The target is a bacterial four-helix bundle protein.

Target sequence: MKEESIIQKKSFAFAIEIYHLSKQLVAKKQFSIADQILRSGTSIGANVEEGHGGHSLKEFSLRISTAYKEAGETRYWLKLLMATGSLSEDQAGKLRTLSLEP

Starting minibinder sequence: PTKKELEGMSPAERELALLQDENKQAQELQLILQEEIKELQKEKLEKALEDGSESVEEILNNFSDEEREEFTKIADKVFAKREAKKAAAQ

Predicted complex (target, then binder):
Amino acid sequence: MKEESIIQKKSFAFAIEIYHLSKQLVAKKQFSIADQILRSGTSIGANVEEGHGGHSLKEFSLRISTAYKEAGETRYWLKLLMATGSLSEDQAGKLRTLSLEP
Amino acid sequence: PTKKELEGMSPAERELALLQDENKQAQELQLILQEEIKELQKEKLEKALEDGSESVEEILNNFSDEEREEFTKIADKVFAKREAKKAAAQ
Repeated sequence: MKEESIIQKKSFAFAIEIYHLSKQLVAKKQFSIADQILRSGTSIGANVEEGHGGHSLKEFSLRISTAYKEAGETRYWLKLLMATGSLSEDQAGKLRTLSLEP
Repeated sequence: PTKKELEGMSPAERELALLQDENKQAQELQLILQEEIKELQKEKLEKALEDGSESVEEILNNFSDEEREEFTKIADKVFAKREAKKAAAQ
């Protein structure tokens, strides 16, 4: 098979990781960002798959462009999580509060 | 992050490392997709020029300066083909 399947493999592996990240966010009651990042992160691979199964160059072009934009949105959410500490906040915040007050 | 690095991290440090790794993977995907987009836009422009589509300006307006330079070369190529066909048809 051709090297073209590399993007399919990488985008699917990424989707699996984003799925697990979304579940961690749900466990921390971060429902809105969990939903947003799950949608955008899994849409990368979904659009790659639709593009490779498409019936025209026009359909392929649309799907690949959409996958690119979804990857950009996913990076935005990841940066937001890093800047706010939202993924770790509940666990680390409680432990830090208890240890800092004495 | 390796298993060895994770063993030395607090829960907060592990989560930050996870997010950094996810961001790097998304960046790698974008780079691969960007190269595919460039090739598709080149093909799309060539087809639009051959068909005489009014979408040529819209296509060019969405490109970087580097992409526009490349597509100008494509436009010149298509125009040369049309002039050669006219001359041969006389």

All structures and binding effects described here are computed estimates that await experimental confirmation.

The design p.Glu36Leu + p.Glu67Asp ranks worse than the starting sequence, which remains the reference. Binder Glu36 only grazes target Ile7, Phe60 and Ile64, while binder Glu67, in helix 4, has no stable partner. The variant cannot be placed reliably, so the cause is unclear.

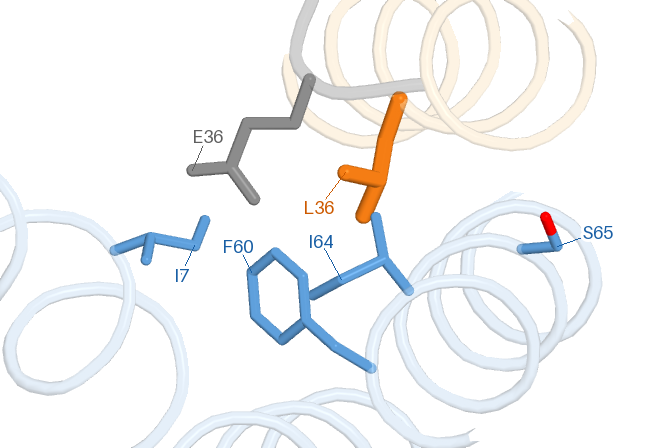
Mutation p.Glu36Leu is overlaid on the reference pose near target Ile7, Phe60 and Ile64 (old side chain gray, new orange, target blue). Here and below, any dashes link polar atoms that lie close in one sampled model; the discussion ignores those that don't recur across predictions.

The pair p.Glu15Val + p.Glu36Asp is predicted to be severely damaging. Binder Glu15 rests against target Leu87 and hydrogen-bonds to the backbone of target Ser88. Valine's side chain cannot make that bond, which may contribute, although no dependable complex emerges to show it.

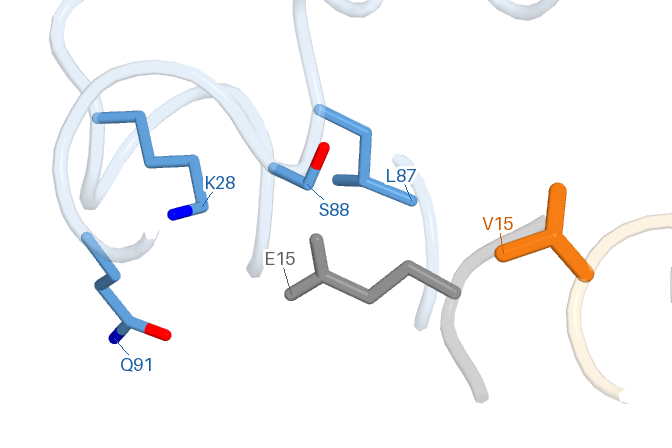
Mutation p.Glu15Val is overlaid on the reference pose near target Leu87 and Ser88.

Combining p.Glu15Tyr + p.Leu29Ile + p.Glu43Arg ranks far worse, leaving the binding mode uncertain. Binder Leu29 sits among target Lys10, Ser11, Phe14 and Ile44. Isoleucine branches nearer the backbone and may fit poorly there, but the loss of binder Glu15 is another candidate.

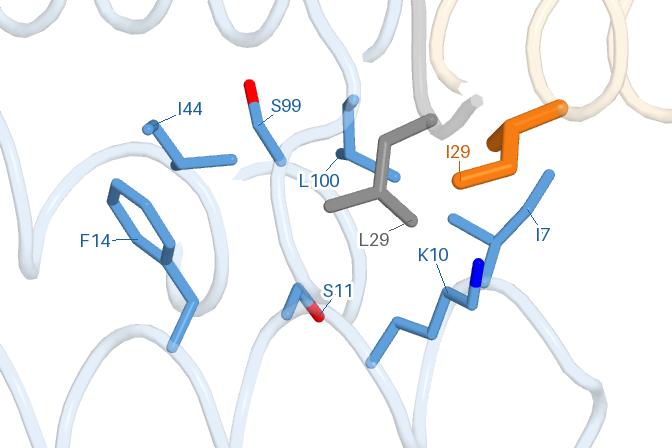
Mutation p.Leu29Ile appears with target Lys10, Ser11, Phe14 and Ile44.

With p.Leu18Met + p.Leu19Gln, affinity is expected to fall sharply, and no reliable pose is found. Binder Leu18 is peripheral, whereas Leu19 occupies a hydrophobic patch of target Leu21, Leu81, Met82 and Leu87. Burying a polar amide there is the likelier problem.

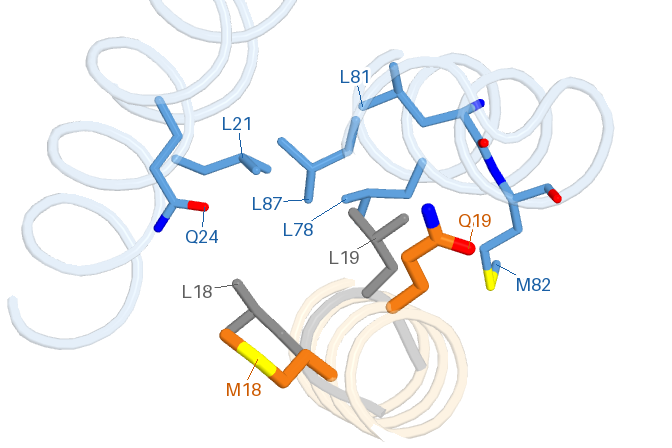
Mutations p.Leu18Met + p.Leu19Gln are overlaid on the reference pose near target Leu21, Leu81, Met82 and Leu87.

The design p.Leu19Ile + p.Gln30Leu + p.Lys85Ala also ranks far worse, with unresolved geometry. Binder Gln30 lies against target Tyr68 and Ala71 and hydrogen-bonds to target Arg75. Leucine forfeits that bond while isoleucine reshapes binder position 19, and either could matter.

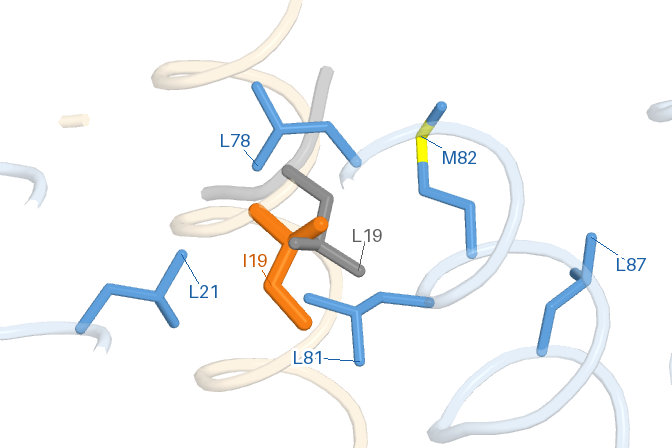
Mutation p.Leu19Ile appears with target Leu21, Leu81, Met82 and Leu87.

Introducing p.Gln27Leu + p.Leu29Phe + p.Leu33Phe is predicted to be highly damaging. Binder Gln27 touches target Arg75, and binder Leu33 fits among target Ile7, Ile64, Ala67 and Tyr68. The aromatic rings may overcrowd the interface's centre, though the variant's placement is too uncertain to tell.

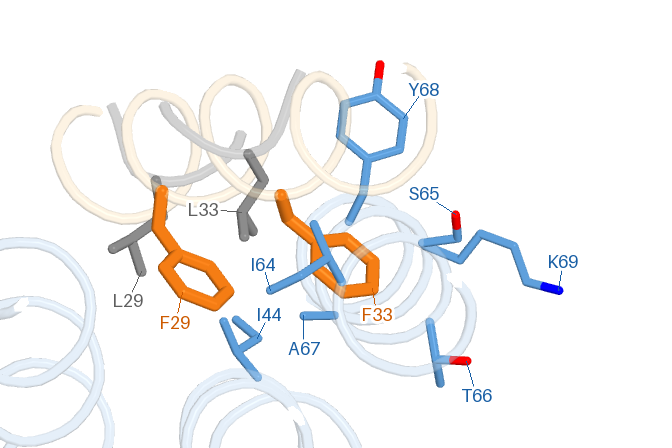
Mutations p.Leu29Phe + p.Leu33Phe are overlaid on the reference pose near target Ile44, Ile64 and Tyr68.

The set p.Glu22Asn + p.Ala26Glu + p.Ile32Trp ranks far worse and yields no trustworthy complex. Binder Ala26 lies against target Phe14 and Arg75, and binder Ile32 against target Ile7 and Lys10. Both replacements are larger, suggesting crowding, but the contribution of binder Asn22 cannot be separated.

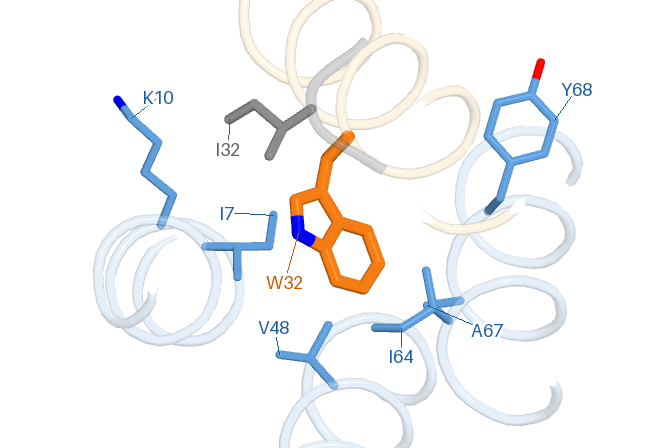
Mutation p.Ile32Trp is overlaid on the reference pose near target Ile7 and Lys10.

The design p.Leu16Ile + p.Ile37Val + p.Glu43Gln is predicted to be tolerated, leaving the starting sequence as the reference. Binder Val37 keeps target Ile64 but loses Ser65 and Tyr68, and binder Ile16 only brushes target Met82. Some packing at these positions therefore seems dispensable.

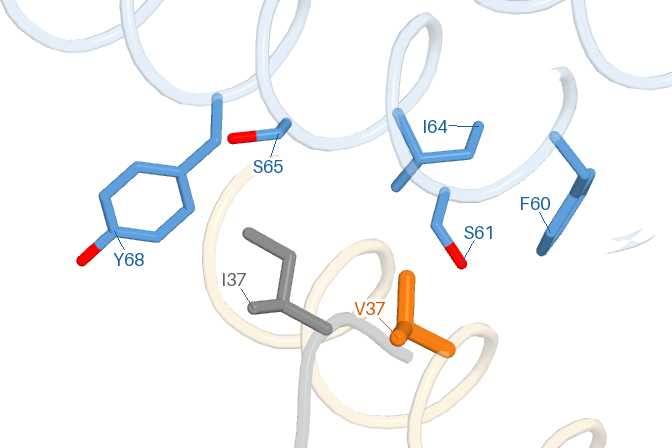
Mutation p.Ile37Val appears with target Ile64, Ser65 and Tyr68.

Combining p.Gln25Lys + p.Glu43Lys + p.Glu67Asp ranks better and becomes the reference. Binder Lys25 stays against target Phe14 and replaces a hydrogen bond to target Glu17 with a salt bridge. Binder Gln30 also gains a hydrogen bond to the backbone of target Tyr68. The other mutated residues make no persistent contact, so charge pairing is a plausible, though not isolated, cause.

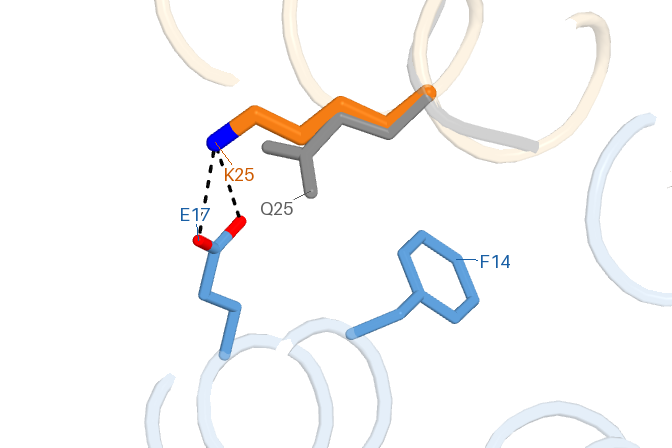
Mutation p.Gln25Lys appears with target Phe14 and Glu17.

Adding p.Glu22Leu + p.Lys44Ile + p.Phe63Tyr is expected to enhance affinity, and all three mutations are carried forward. Binder Glu22 places a negative charge beside target Glu17; leucine removes it and extends the packing from target Glu17 and Leu78 to Phe14 and Leu21. Binder Ile44 newly meets target Leu57 and Lys58, while binder Tyr63 has no stable partner. Reduced repulsion and added nonpolar contact may both help.

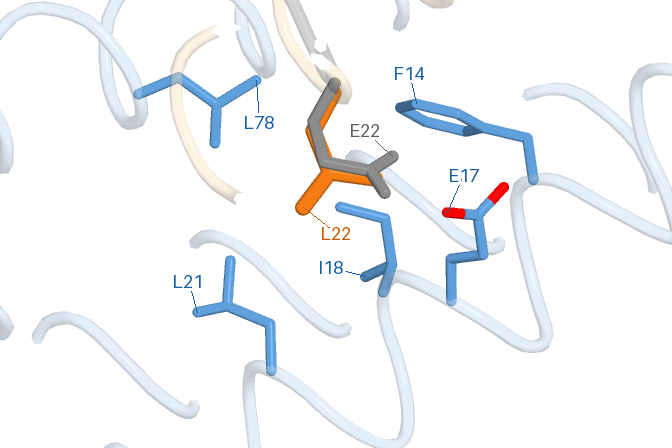
Mutation p.Glu22Leu appears with target Phe14, Glu17, Leu21 and Leu78.

The pair p.Glu36Met + p.Leu40Lys ranks level with the reference and is not retained. Binder Met36 trades target Ile64 for Ile7 and Phe60. Binder Lys40 keeps target Phe60 and exchanges Ser61 and Ile64 for Leu57, its aliphatic stem perhaps standing in for leucine.

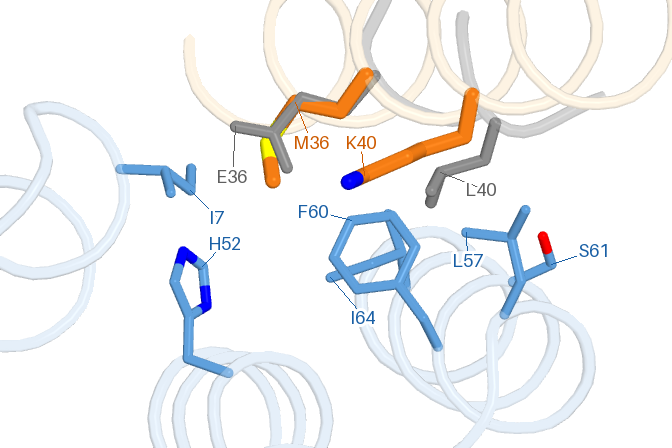
Mutations p.Glu36Met + p.Leu40Lys appear with target Ile7, Leu57, Phe60 and Ile64.

The set p.Glu13Gly + p.Leu19Phe + p.Leu22Arg is predicted to be neutral, so the reference stands. In a shifted pose, binder Phe19 retains target Leu21 and Leu81 but swaps Met82 and Leu87 for Gln24 and Leu25. Binder Arg22 forms a salt bridge with target Glu17, possibly offsetting lost packing.

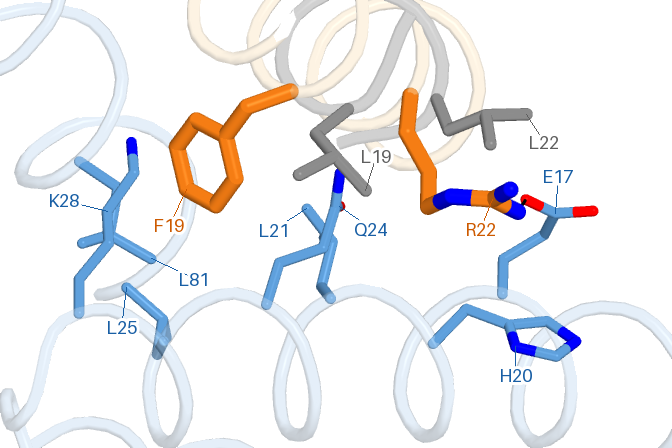
Mutations p.Leu19Phe + p.Leu22Arg appear near target Glu17, Leu21 and Leu81, with the old binder overlaid on the new pose.

The design p.Gln34Lys + p.Gln41Phe is predicted to be advantageous and becomes the reference. Binder Lys34 leans on target Tyr68 just as glutamine does, and binder Phe41 makes no lasting contact. A hydrogen bond appears between binder Tyr63 and target Ser61, but contacts at the mutated sites do not explain the gain.

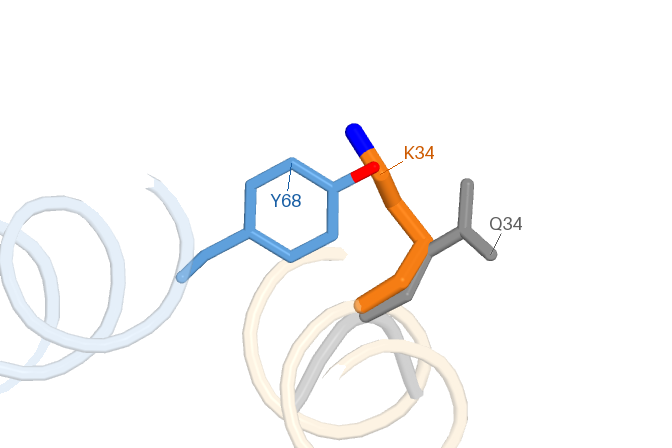
Mutation p.Gln34Lys appears with target Tyr68.

With p.Ser10Thr + p.Glu13Leu + p.Leu29Lys, expected affinity is about unchanged, and the reference is kept. As the pose shifts, binder Lys29 leaves target Lys10, Ser11 and Ile44, keeps Phe14 and pairs with Glu17. Binder Thr10 reaches target Ser99, and binder Leu13 meets target Leu95 and Arg96, which may compensate.

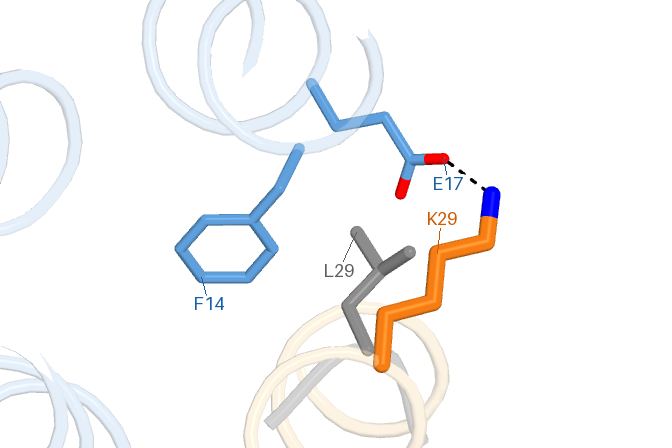
Mutation p.Leu29Lys appears near target Phe14 and Glu17, with the old binder overlaid on the new pose.

Introducing p.Ile37Leu + p.Glu83Asp ranks about the same and is set aside. Binder Leu37 holds target Ile64 and Ser65 while exchanging Tyr68 for Ser61. Together with the valine variant, this suggests that several aliphatic shapes suit the site.

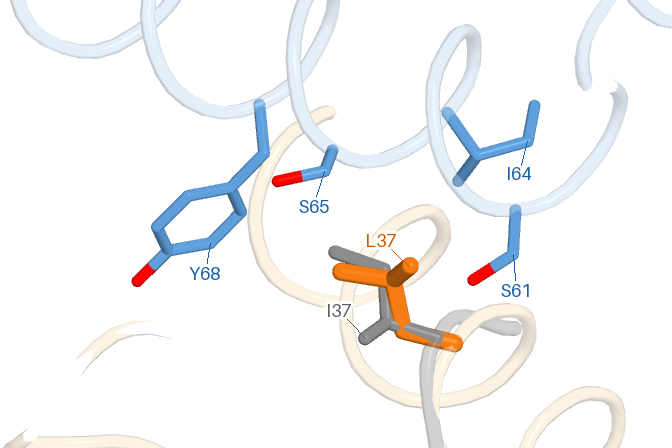
Mutation p.Ile37Leu appears with target Ser61, Ile64, Ser65 and Tyr68.

The combination p.Leu18Phe + p.Lys25Arg + p.Lys43Gln is predicted to be tolerated without displacing the reference. Binder Arg25 keeps target Phe14 but loses the salt bridge to Glu17, while binder Phe18 gains target Leu21. Either the new packing compensates or the bridge contributes only modestly.

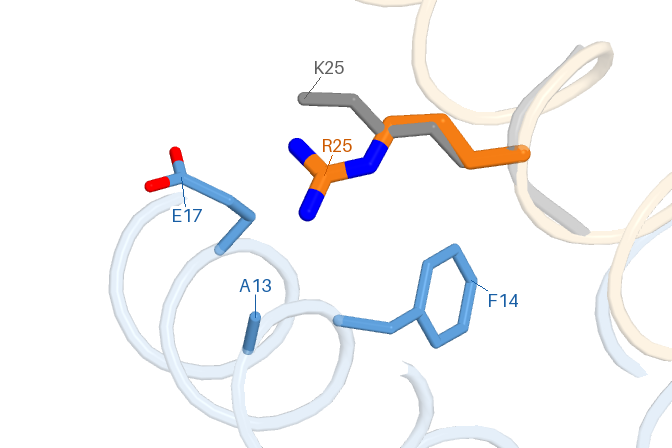
Mutation p.Lys25Arg appears with target Phe14 and Glu17.

The pair p.Glu36Leu + p.Ser55Ala is expected to reduce affinity greatly. The binder adopts a different pose, with its residue 36 moving from target Ile64 to Ile7, Lys10, Ser11, Phe14 and Ile44, largely the site of binder Leu29 in the reference. Leucine may encourage a competing alignment. Both designs containing Leu36 rank lower, but neither isolates it, and the tolerated Met36 argues against a strict need for charge.

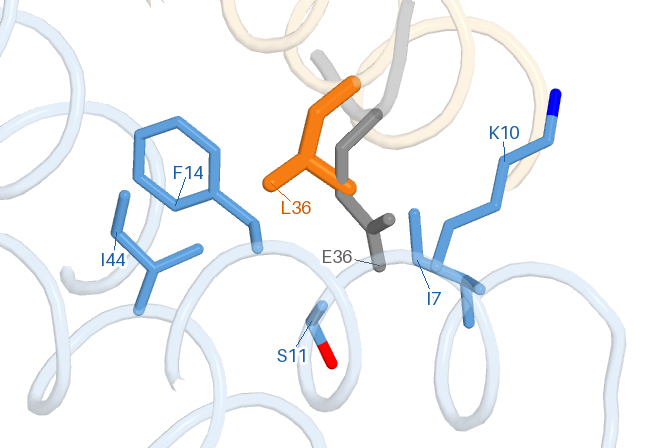
Mutation p.Glu36Leu appears near target Ile7, Phe14 and Ile44, with the old binder overlaid on the new pose.

The design p.Leu22Glu + p.Lys25Gln + p.Tyr63Phe ranks worse. These reversions restore the like charge beside target Glu17, remove the salt bridge to it, and lose the hydrogen bond to target Ser61. New contacts, including binder Phe63 against target Tyr68, apparently do not make up the difference.

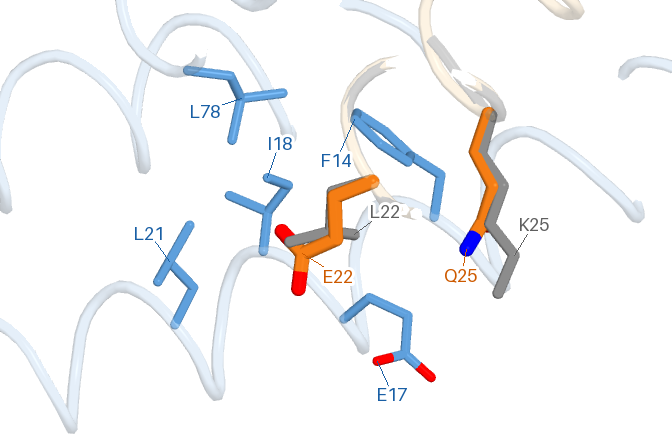
Mutations p.Leu22Glu + p.Lys25Gln appear with target Phe14, Glu17, Leu21 and Leu78.

The best design overall carries p.Glu22Leu + p.Gln25Lys + p.Gln34Lys + p.Gln41Phe + p.Glu43Lys + p.Lys44Ile + p.Phe63Tyr + p.Glu67Asp. It ranks far better than the start, and its interface is predicted with confidence.

Final sequence: PTKKELEGMSPAERELALLQDLNKKAQELQLILKEEIKELFKKILEKALEDGSESVEEILNNYSDEDREEFTKIADKVFAKREAKKAAAQ

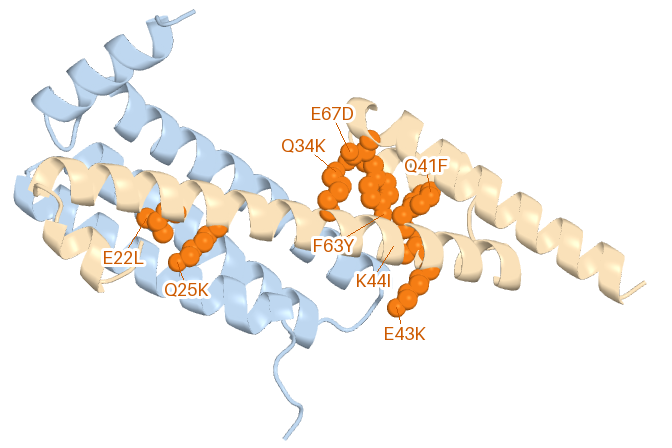
The final complex shows the target in pale blue and the binder in pale orange, with mutated side chains as orange spheres.

The predictions favor a long binder helix with a largely aliphatic face. Binder Leu19 covers the patch around target Leu21 and Met82, binder Leu29 and Leu33 span target Phe14 to Tyr68, and binder Ile37, Leu40 and Ile44 continue past target Ile64 toward Leu57. Near target Glu17, the preferred binder combination is nonpolar Leu22 with positive Lys25. The best design also keeps a small Ala26, hydrogen bonds from its Asn23 and Gln30 to target Arg75, and its acidic Glu15 paired with target Lys28.

The changes to avoid in the binder, each inferred from combined mutations, are an acid at 22, glutamine or isoleucine at 19, leucine at 36, added bulk at 26, 32 or 33, isoleucine or phenylalanine at 29, and loss of the polar contacts at 15 and 30.